Scientist: The target is the nucleoid-associated protein E6J44_02560 from Chloroflexota: MNMREIQKMQQDMQRKLAKMQEELESSQFTGTAGGGAVTITMNGKFEMSSVKIDPEAFNAEDIAELEVMVLAAARDAFNKANEAQERLASNVTGGMRIPGLF

The starting nanobody is: EVQLVESGGGTVQPGGSLRLSCEVSGTGFSIYLMGWDRQAPGKQRELVATILSSGFIFYADSVKGRFAISRDKDKNTVYLEMNNLKPEDTAVYYCDVLYKDRRTRTVRDSWGQGTQVTVSS

Co-folded model of the target and the binder:
């Protein structure tokens, strides 16, 4: 394989990865805690967009519980987004792991 | 280290009842949520019921009016009373807990090994 062929392969991979990142950015993943007491939404690039808190699930004195539920919902959203990123990356690379993609 | 011990599963006819229990043991943690998930063969794990340490309770729509979750704070034990059981309730039921490890200050999930509930005639 000559240098020109390597450069074309690299450019093609860069285009596929750019399209993958665009798809991840437009995606939406929802994490929850406490059966929906807290809901957090993020995209496939792990950018958070909203937090929703059920006012019936917490009293004013429950701040510590609310804080823990926020952490749990954020982790749940992250895990879902991360799974989707791994699936999409696997489809683009044919199952090959590429350093720096994740 | 958190340990969960589930019990109360079994086989019943449609319309029957079962009571699951799960005791959470160990030291060095604070519990914020206890609950039950289930996974039927070939299906994804789904939330059944949760109870927050504040007392707030959530039920999945499929079990509302038939299942009742409760807890004993002194024993760190959660219960699931399952009434009017249907074949679609057949699954492995997992006790889960959301807790904060006081030493590392991290929030963690833990699940038990599960207990089989089978509803068949």
């Amino acid at each position: 394989m000559n240098m020109r062929e390597i450069q074309k392969m690299q450019q093609d991979m860069q285009r596929k990865l750019a399209k993958m990142q665009e798809e991840l950015e437009s995606s939406q993943f929802t994490g929850t805690a406490g059966g929906g007491a807290v809901t957090i939404t993020m995209n496939g690039k792990f950018e958070m967009s909203s937090v929703k808190i059920d006012p019936e699930a917490f009293n004013a004195e429950d701040i510590a519980e609310l804080e823990v539920m926020v952490l749990a919902a954020a982790r749940d959203a992250f895990n879902k987004a991360n799974e989707a990123q791994e699936r999409l990356a696997s489809n683009v690379t044919g199952g090959m792991r590429i350093p720096g993609l994740f | 280290e958190v340990q969960l011990v589930e019990s109360g599963g079994g086989t019943v006819q449609p319309g029957g009842s079962l009571r699951l229990s799960c005791e959470v043991s160990g030291t060095g943690f604070s519990i914020y949520l206890m609950g039950w998930d289930r996974q039927a063969p070939g299906k994804q794990r789904e939330l059944v019921a949760t109870i927050l340490s504040s007392g707030f309770i959530f039920y999945a729509d499929s079990v509302k009016g038939r299942f009742a979750i409760s807890r004993d704070k002194d024993k760190n034990t959660v219960y699931l009373e399952m009434n009017n059981l249907k074949p679609e309730d057949t699954a492995v039921y997992y006790c889960d807990v959301l807790y904060k490890d006081r030493r590392t200050r991290t929030v963690r999930d833990s699940w038990g090994q599960g207990t089989q509930v089978t509803v068949s005639s």

Where do they meet?

Colleague: Mostly along a target helix bearing Glu65, Val68, Met69, Leu71, Ala72 and Arg75. The binder's CDR2 also covers the target's Gly34–Gly35 loop and its residues Glu56 to Phe58. Numbering is sequential along each chain, not by an antibody scheme. Every structure and change in binding here is computed, not measured.

Scientist: The binder has its own Phe58, resting on target Gly35. What does leucine do there?

Colleague: That design scores below the start, with no reliable binding pose. Glycine leaves the backbone exposed, and a flat ring may cover it better than a branched chain.

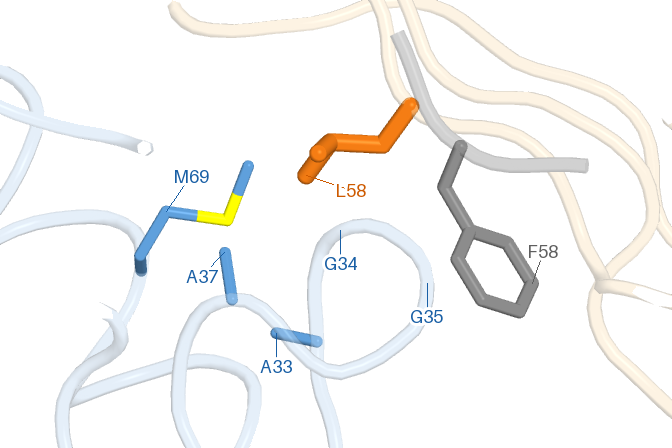
Leucine in place of binder Phe58 near target Gly34 and Gly35, with the old side chain gray, the new one orange and target residues blue. In every panel, a dashed line is a polar contact in that particular model; the description keeps to bonds found in a majority of the models.

Scientist: And asparagine in place of binder Ser54, which hydrogen-bonds to the target's Ala57 backbone and, through its own backbone, to Glu65?

Colleague: Predicted affinity is higher, making this the best design so far. Asn54 keeps the Ala57 bond and loses the one to Glu65, but touches and hydrogen-bonds to target Asp62. The amide's longer reach probably helps.

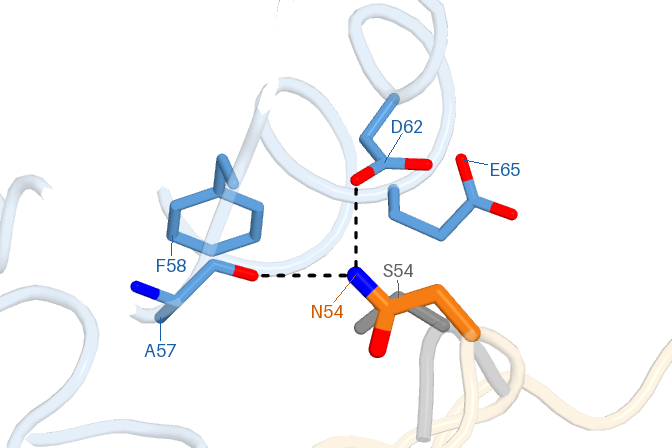
Asparagine in place of binder Ser54, with target Ala57, Asp62 and Glu65.

Scientist: With Asn54 kept, what about glutamine in place of binder Val107? The valine sits against target Val68 and Leu71, its backbone hydrogen-bonded to Arg75.

Colleague: The design is a far poorer predicted binder and cannot be placed with confidence. A polar amide likely suits that hydrophobic patch badly.

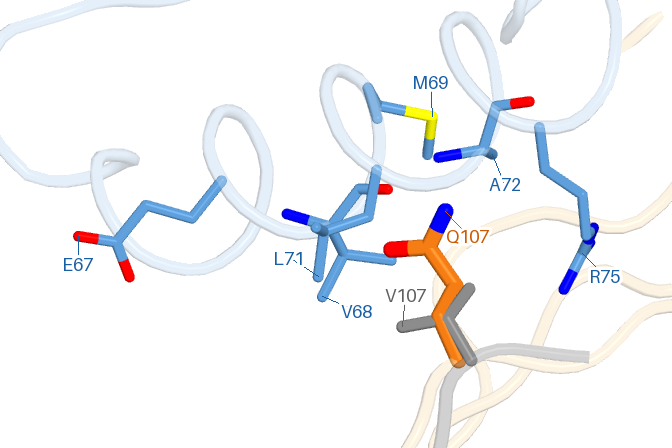
Glutamine in place of binder Val107, overlaid on the earlier pose near target Val68, Leu71 and Arg75.

Scientist: Binder Tyr32 touches target Glu65 and Val68. Suppose it becomes phenylalanine, with tyrosine in place of binder Phe58 over Gly35?

Colleague: Predicted affinity is about the same, so neither mutation is kept. Both rings hold their contacts, Phe32 adds target Ala64, and binder Leu52 loses target Gly34. The hydroxyls seem to matter little.

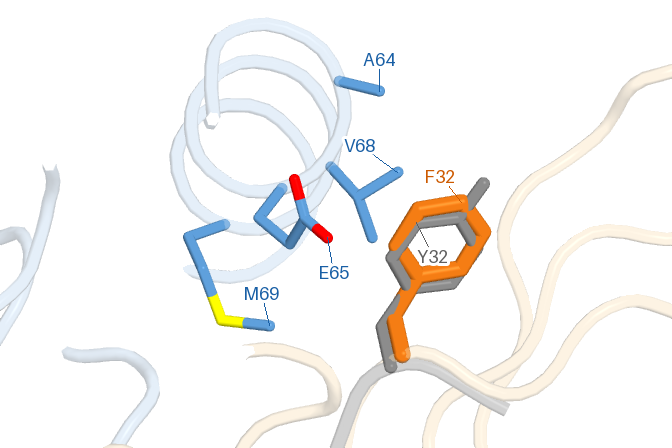
Phenylalanine in place of binder Tyr32, with target Ala64, Glu65 and Val68.

Scientist: How does methionine fare in place of binder Phe58, on that same glycine?

Colleague: It scores below the best design so far. Methionine still reaches Gly35, and binder Thr50 gains target Gly34, which suggests that contact alone cannot replace a rigid, flat face.

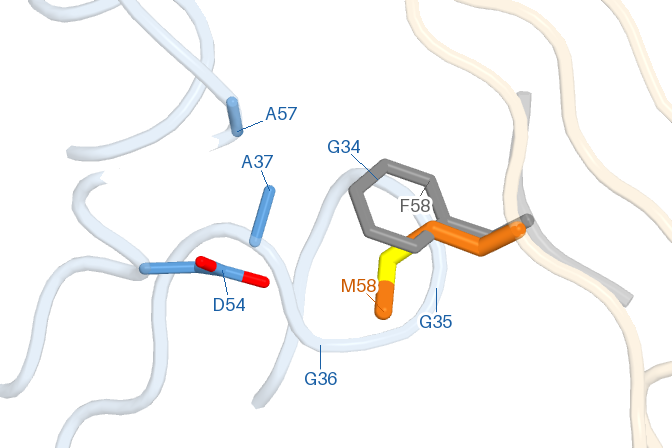
Methionine in place of binder Phe58, beside target Gly34 to Ala37.

Scientist: What about proline in place of binder Leu33, which touches target Gly34 and Met69, plus methionine in place of binder Phe56, which lies on target Glu56 and Ala57?

Colleague: This is expected to be a weaker binder, and its pose is uncertain. Proline may distort CDR1, or the ring may be missed; the two effects cannot be separated.

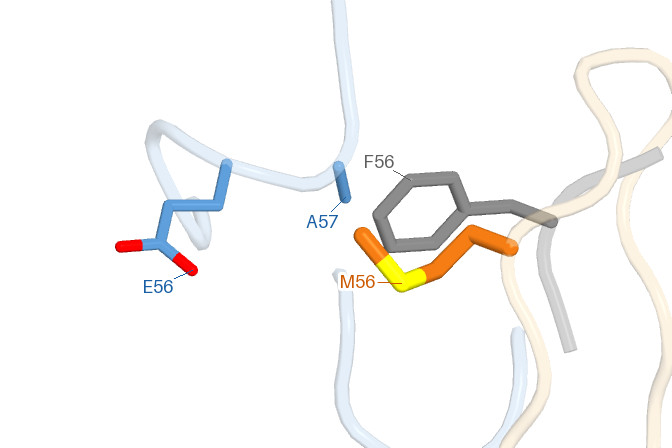
Methionine in place of binder Phe56, with target Glu56 and Ala57.

Scientist: Take the binder rings covering target Glu56, Ala57 and Gly35. What happens with valine in place of Phe56 and asparagine in place of Phe58?

Colleague: Predicted affinity is far lower, and no dependable pose emerges. Removing both rings plausibly strips away much of CDR2's packing surface.

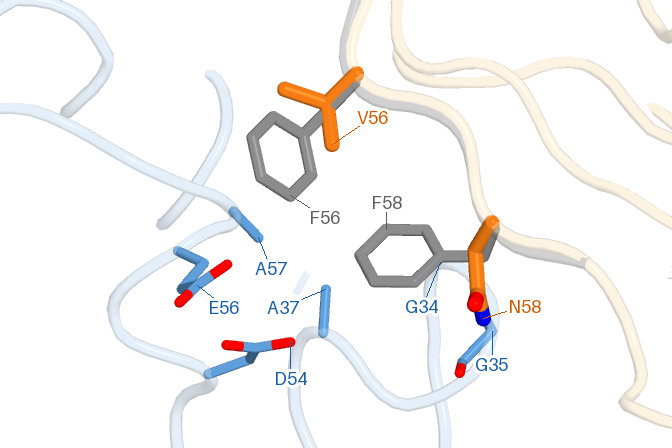
Valine and asparagine in place of binder Phe56 and Phe58, overlaid on the earlier pose near target Gly35, Glu56 and Ala57.

Scientist: Binder Leu52 contacts the target's Gly34, Phe58 and Met69. What does methionine do in its place?

Colleague: It gives a better predicted binder, now the best design so far. Met52 keeps target Phe58 and Met69 and trades Gly34 for Glu65. Its longer, flexible chain may fit more closely against the helix.

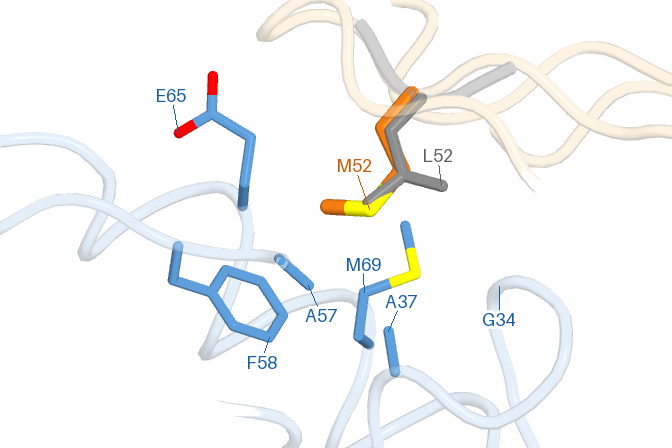
Methionine in place of binder Leu52, with target Phe58, Glu65 and Met69.

Scientist: Building on that, what about phenylalanine in place of binder Ser53, which hydrogen-bonds to target Glu65, with methionine in place of binder Phe58 over Gly35?

Colleague: The pair scores far below the best design so far. Met58 touches Gly35, but Phe53 finds no lasting contact, and binder Tyr32 loses a contact it had by now made with target Ala64. Methionine was already unfavorable alone, and losing the serine's bond probably adds to the cost.

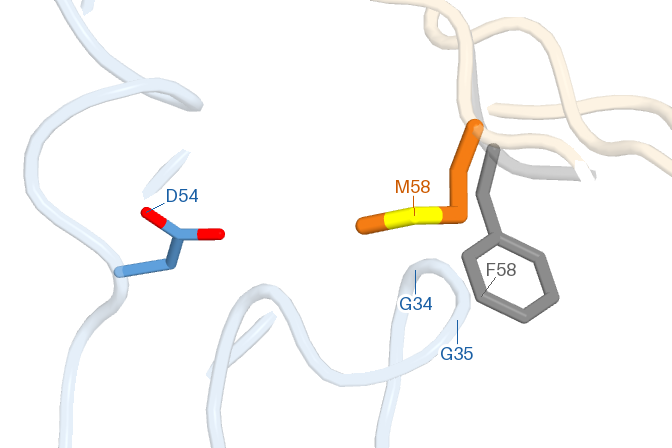
Methionine in place of binder Phe58, with target Gly34, Gly35 and Asp54.

Scientist: And tyrosine alone in place of binder Phe58, against Gly35?

Colleague: Predicted affinity is essentially unchanged, so phenylalanine stays. Tyrosine covers the same glycine, consistent with a preference for an aromatic ring.

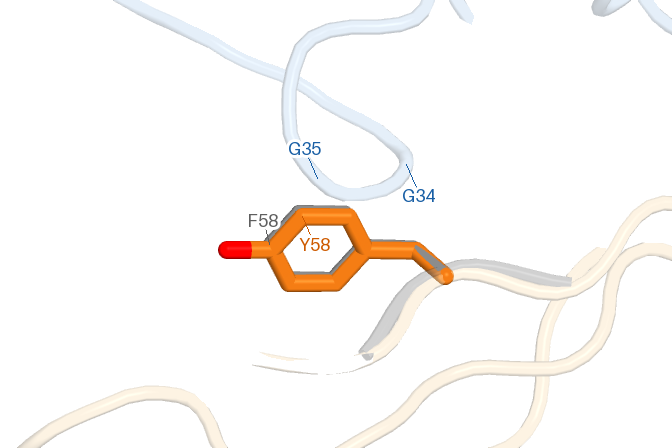
Tyrosine in place of binder Phe58, with target Gly34 and Gly35.

Scientist: Binder Arg105 has no consistent contact with the target. What if glycine replaces it?

Colleague: The design scores about level and is not carried forward. Glycine makes no stable contact either, so there was presumably little to lose.

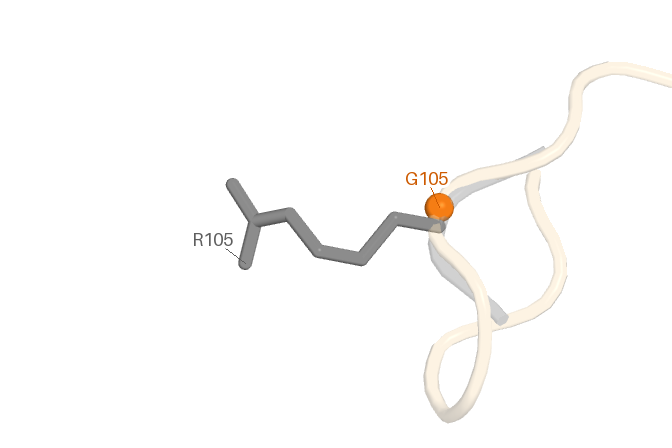
Glycine in place of binder Arg105, with no target residue near enough to draw.

Scientist: What about tyrosine in place of both binder Phe56, on target Glu56 and Ala57, and binder Arg108, which only grazes target Arg75?

Colleague: This is expected to be a stronger binder and becomes the best design so far. Tyr56 keeps the packing and adds a hydrogen bond to target Asp54. Tyr108 still just brushes Arg75, while binder Asp109 loses its salt bridge to that arginine. The new bond is a plausible cause, but neither mutation appears alone, so neither can take the credit.

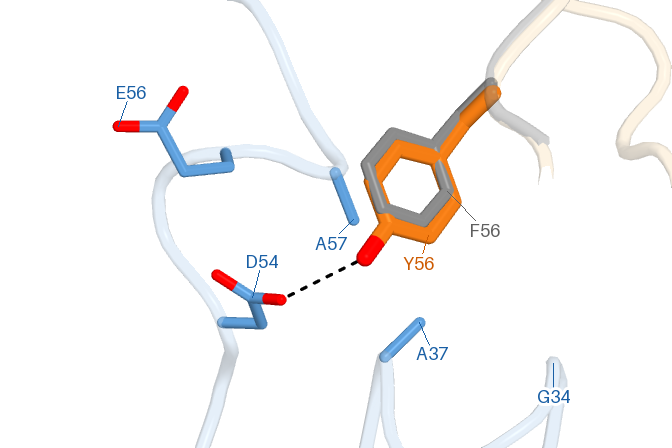
Tyrosine in place of binder Phe56, with target Asp54, Glu56 and Ala57.

Scientist: With both kept, how does phenylalanine do in place of binder Tyr32, now against target Ala64, Glu65 and Val68?

Colleague: It makes a comparable predicted binder, and tyrosine stays. The same contacts persist, suggesting that the ring does the work.

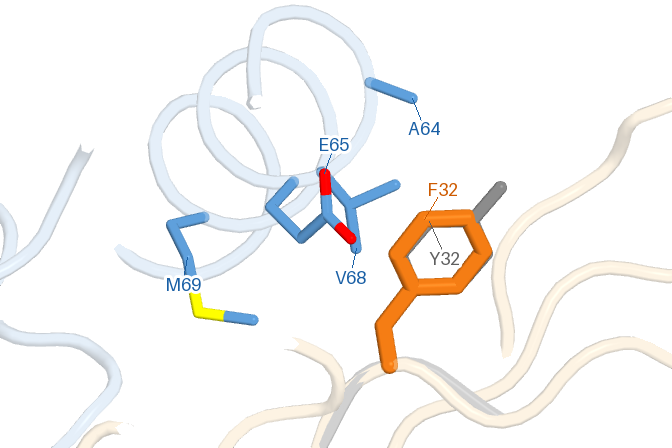
Phenylalanine in place of binder Tyr32, beside target Ala64, Glu65 and Val68.

Scientist: Binder Asn54 bonds to target Ala57 and Asp62, and binder Val107 meets target Val68, Leu71 and Arg75. What about isoleucine in place of Asn54 and tyrosine in place of Val107?

Colleague: Predicted affinity is much lower, with no trustworthy pose. Isoleucine's side chain cannot hydrogen-bond, and tyrosine may crowd the helix; either could be responsible.

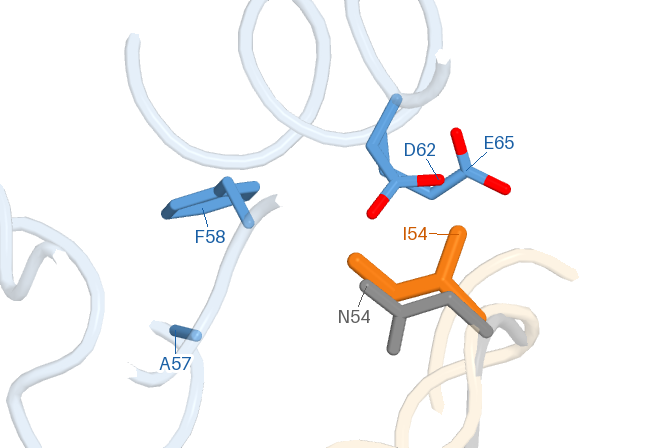
Isoleucine in place of binder Asn54, overlaid on the earlier pose near target Ala57 and Asp62.

Scientist: And tryptophan in place of binder Leu33, with phenylalanine in place of Met52? Both old residues touch target Met69, among others.

Colleague: That design scores far below the best design so far, and its placement is unresolved. Two bulky rings may be more than the space around Met69 allows.

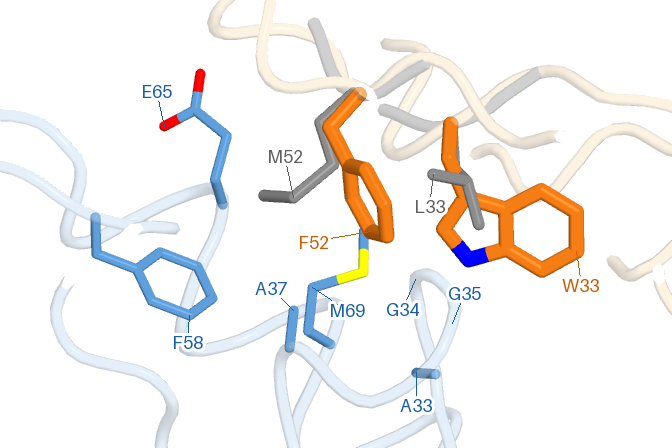
Tryptophan and phenylalanine in place of binder Leu33 and Met52, overlaid on the earlier pose near target Gly34, Phe58 and Met69.

Scientist: What about glutamine in place of binder Tyr32 and isoleucine in place of Val107, two residues that lean on the helix around target Val68?

Colleague: The result is a poorer predicted binder. Gln32 retains only Val68. Ile107 leaves Val68 and lies against target Leu71, Ala72 and Arg75, keeping its backbone bond. Binder Ser53 and Asn54 gain contacts with target Glu65, but binder Leu33 loses Met69 and Leu98 loses Val68. Looser hydrophobic packing may outweigh the gains, though either mutation could cause it.

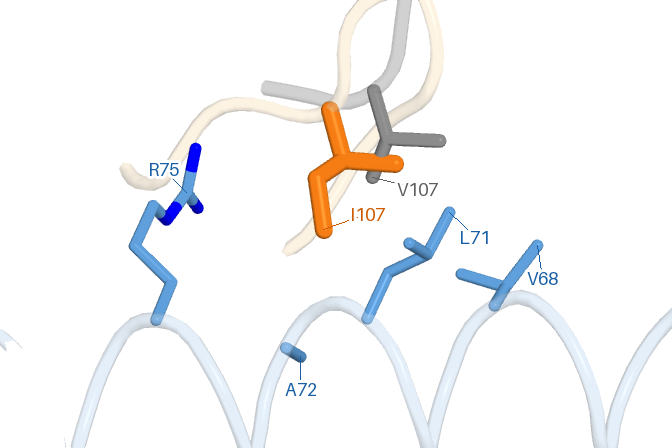
Isoleucine in place of binder Val107, with target Val68, Leu71, Ala72 and Arg75.

Scientist: Which design is best overall?

Colleague: The one carrying Met52, Asn54, Tyr56 and Tyr108. Its predicted affinity is far higher than the start's, and its interface is modelled with moderate confidence. Its sequence is: EVQLVESGGGTVQPGGSLRLSCEVSGTGFSIYLMGWDRQAPGKQRELVATIMSNGYIFYADSVKGRFAISRDKDKNTVYLEMNNLKPEDTAVYYCDVLYKDRRTRTVYDSWGQGTQVTVSS

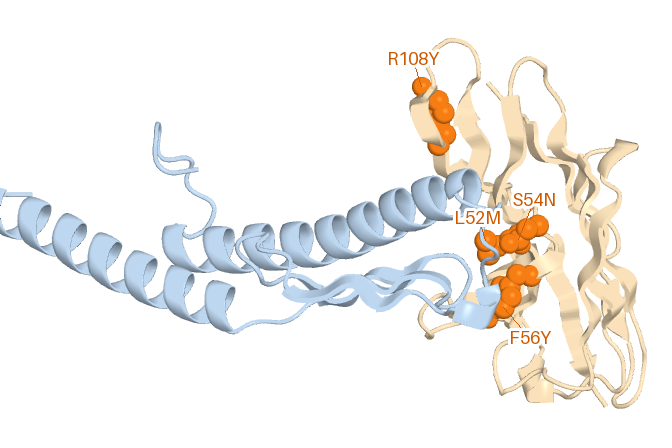
The whole final complex, target pale blue and binder pale orange, with side chains that differ from the start as orange spheres.

Scientist: So what does this target want from a binder?

Colleague: The predictions favor moderately sized hydrophobic side chains against the target helix from Val68 to Ala72: binder Leu33, Met52, Val107 and the unvaried Leu98. They favor phenylalanine or tyrosine at binder position 58, over the glycine loop, and accept either at 32. The target's acidic Glu65, Asp62 and Asp54 are met by hydrogen-bond donors, binder Ser53, Asn54 and Tyr56, although Tyr56's gain comes paired with Tyr108.

They disfavor losing the ring at binder position 58 or putting polar glutamine at 107. Less certainly, since these mutations come in pairs, they argue against large rings at 33, 52, 53 and 107, proline at 33, isoleucine at 54, and giving up the rings at 32 and 56.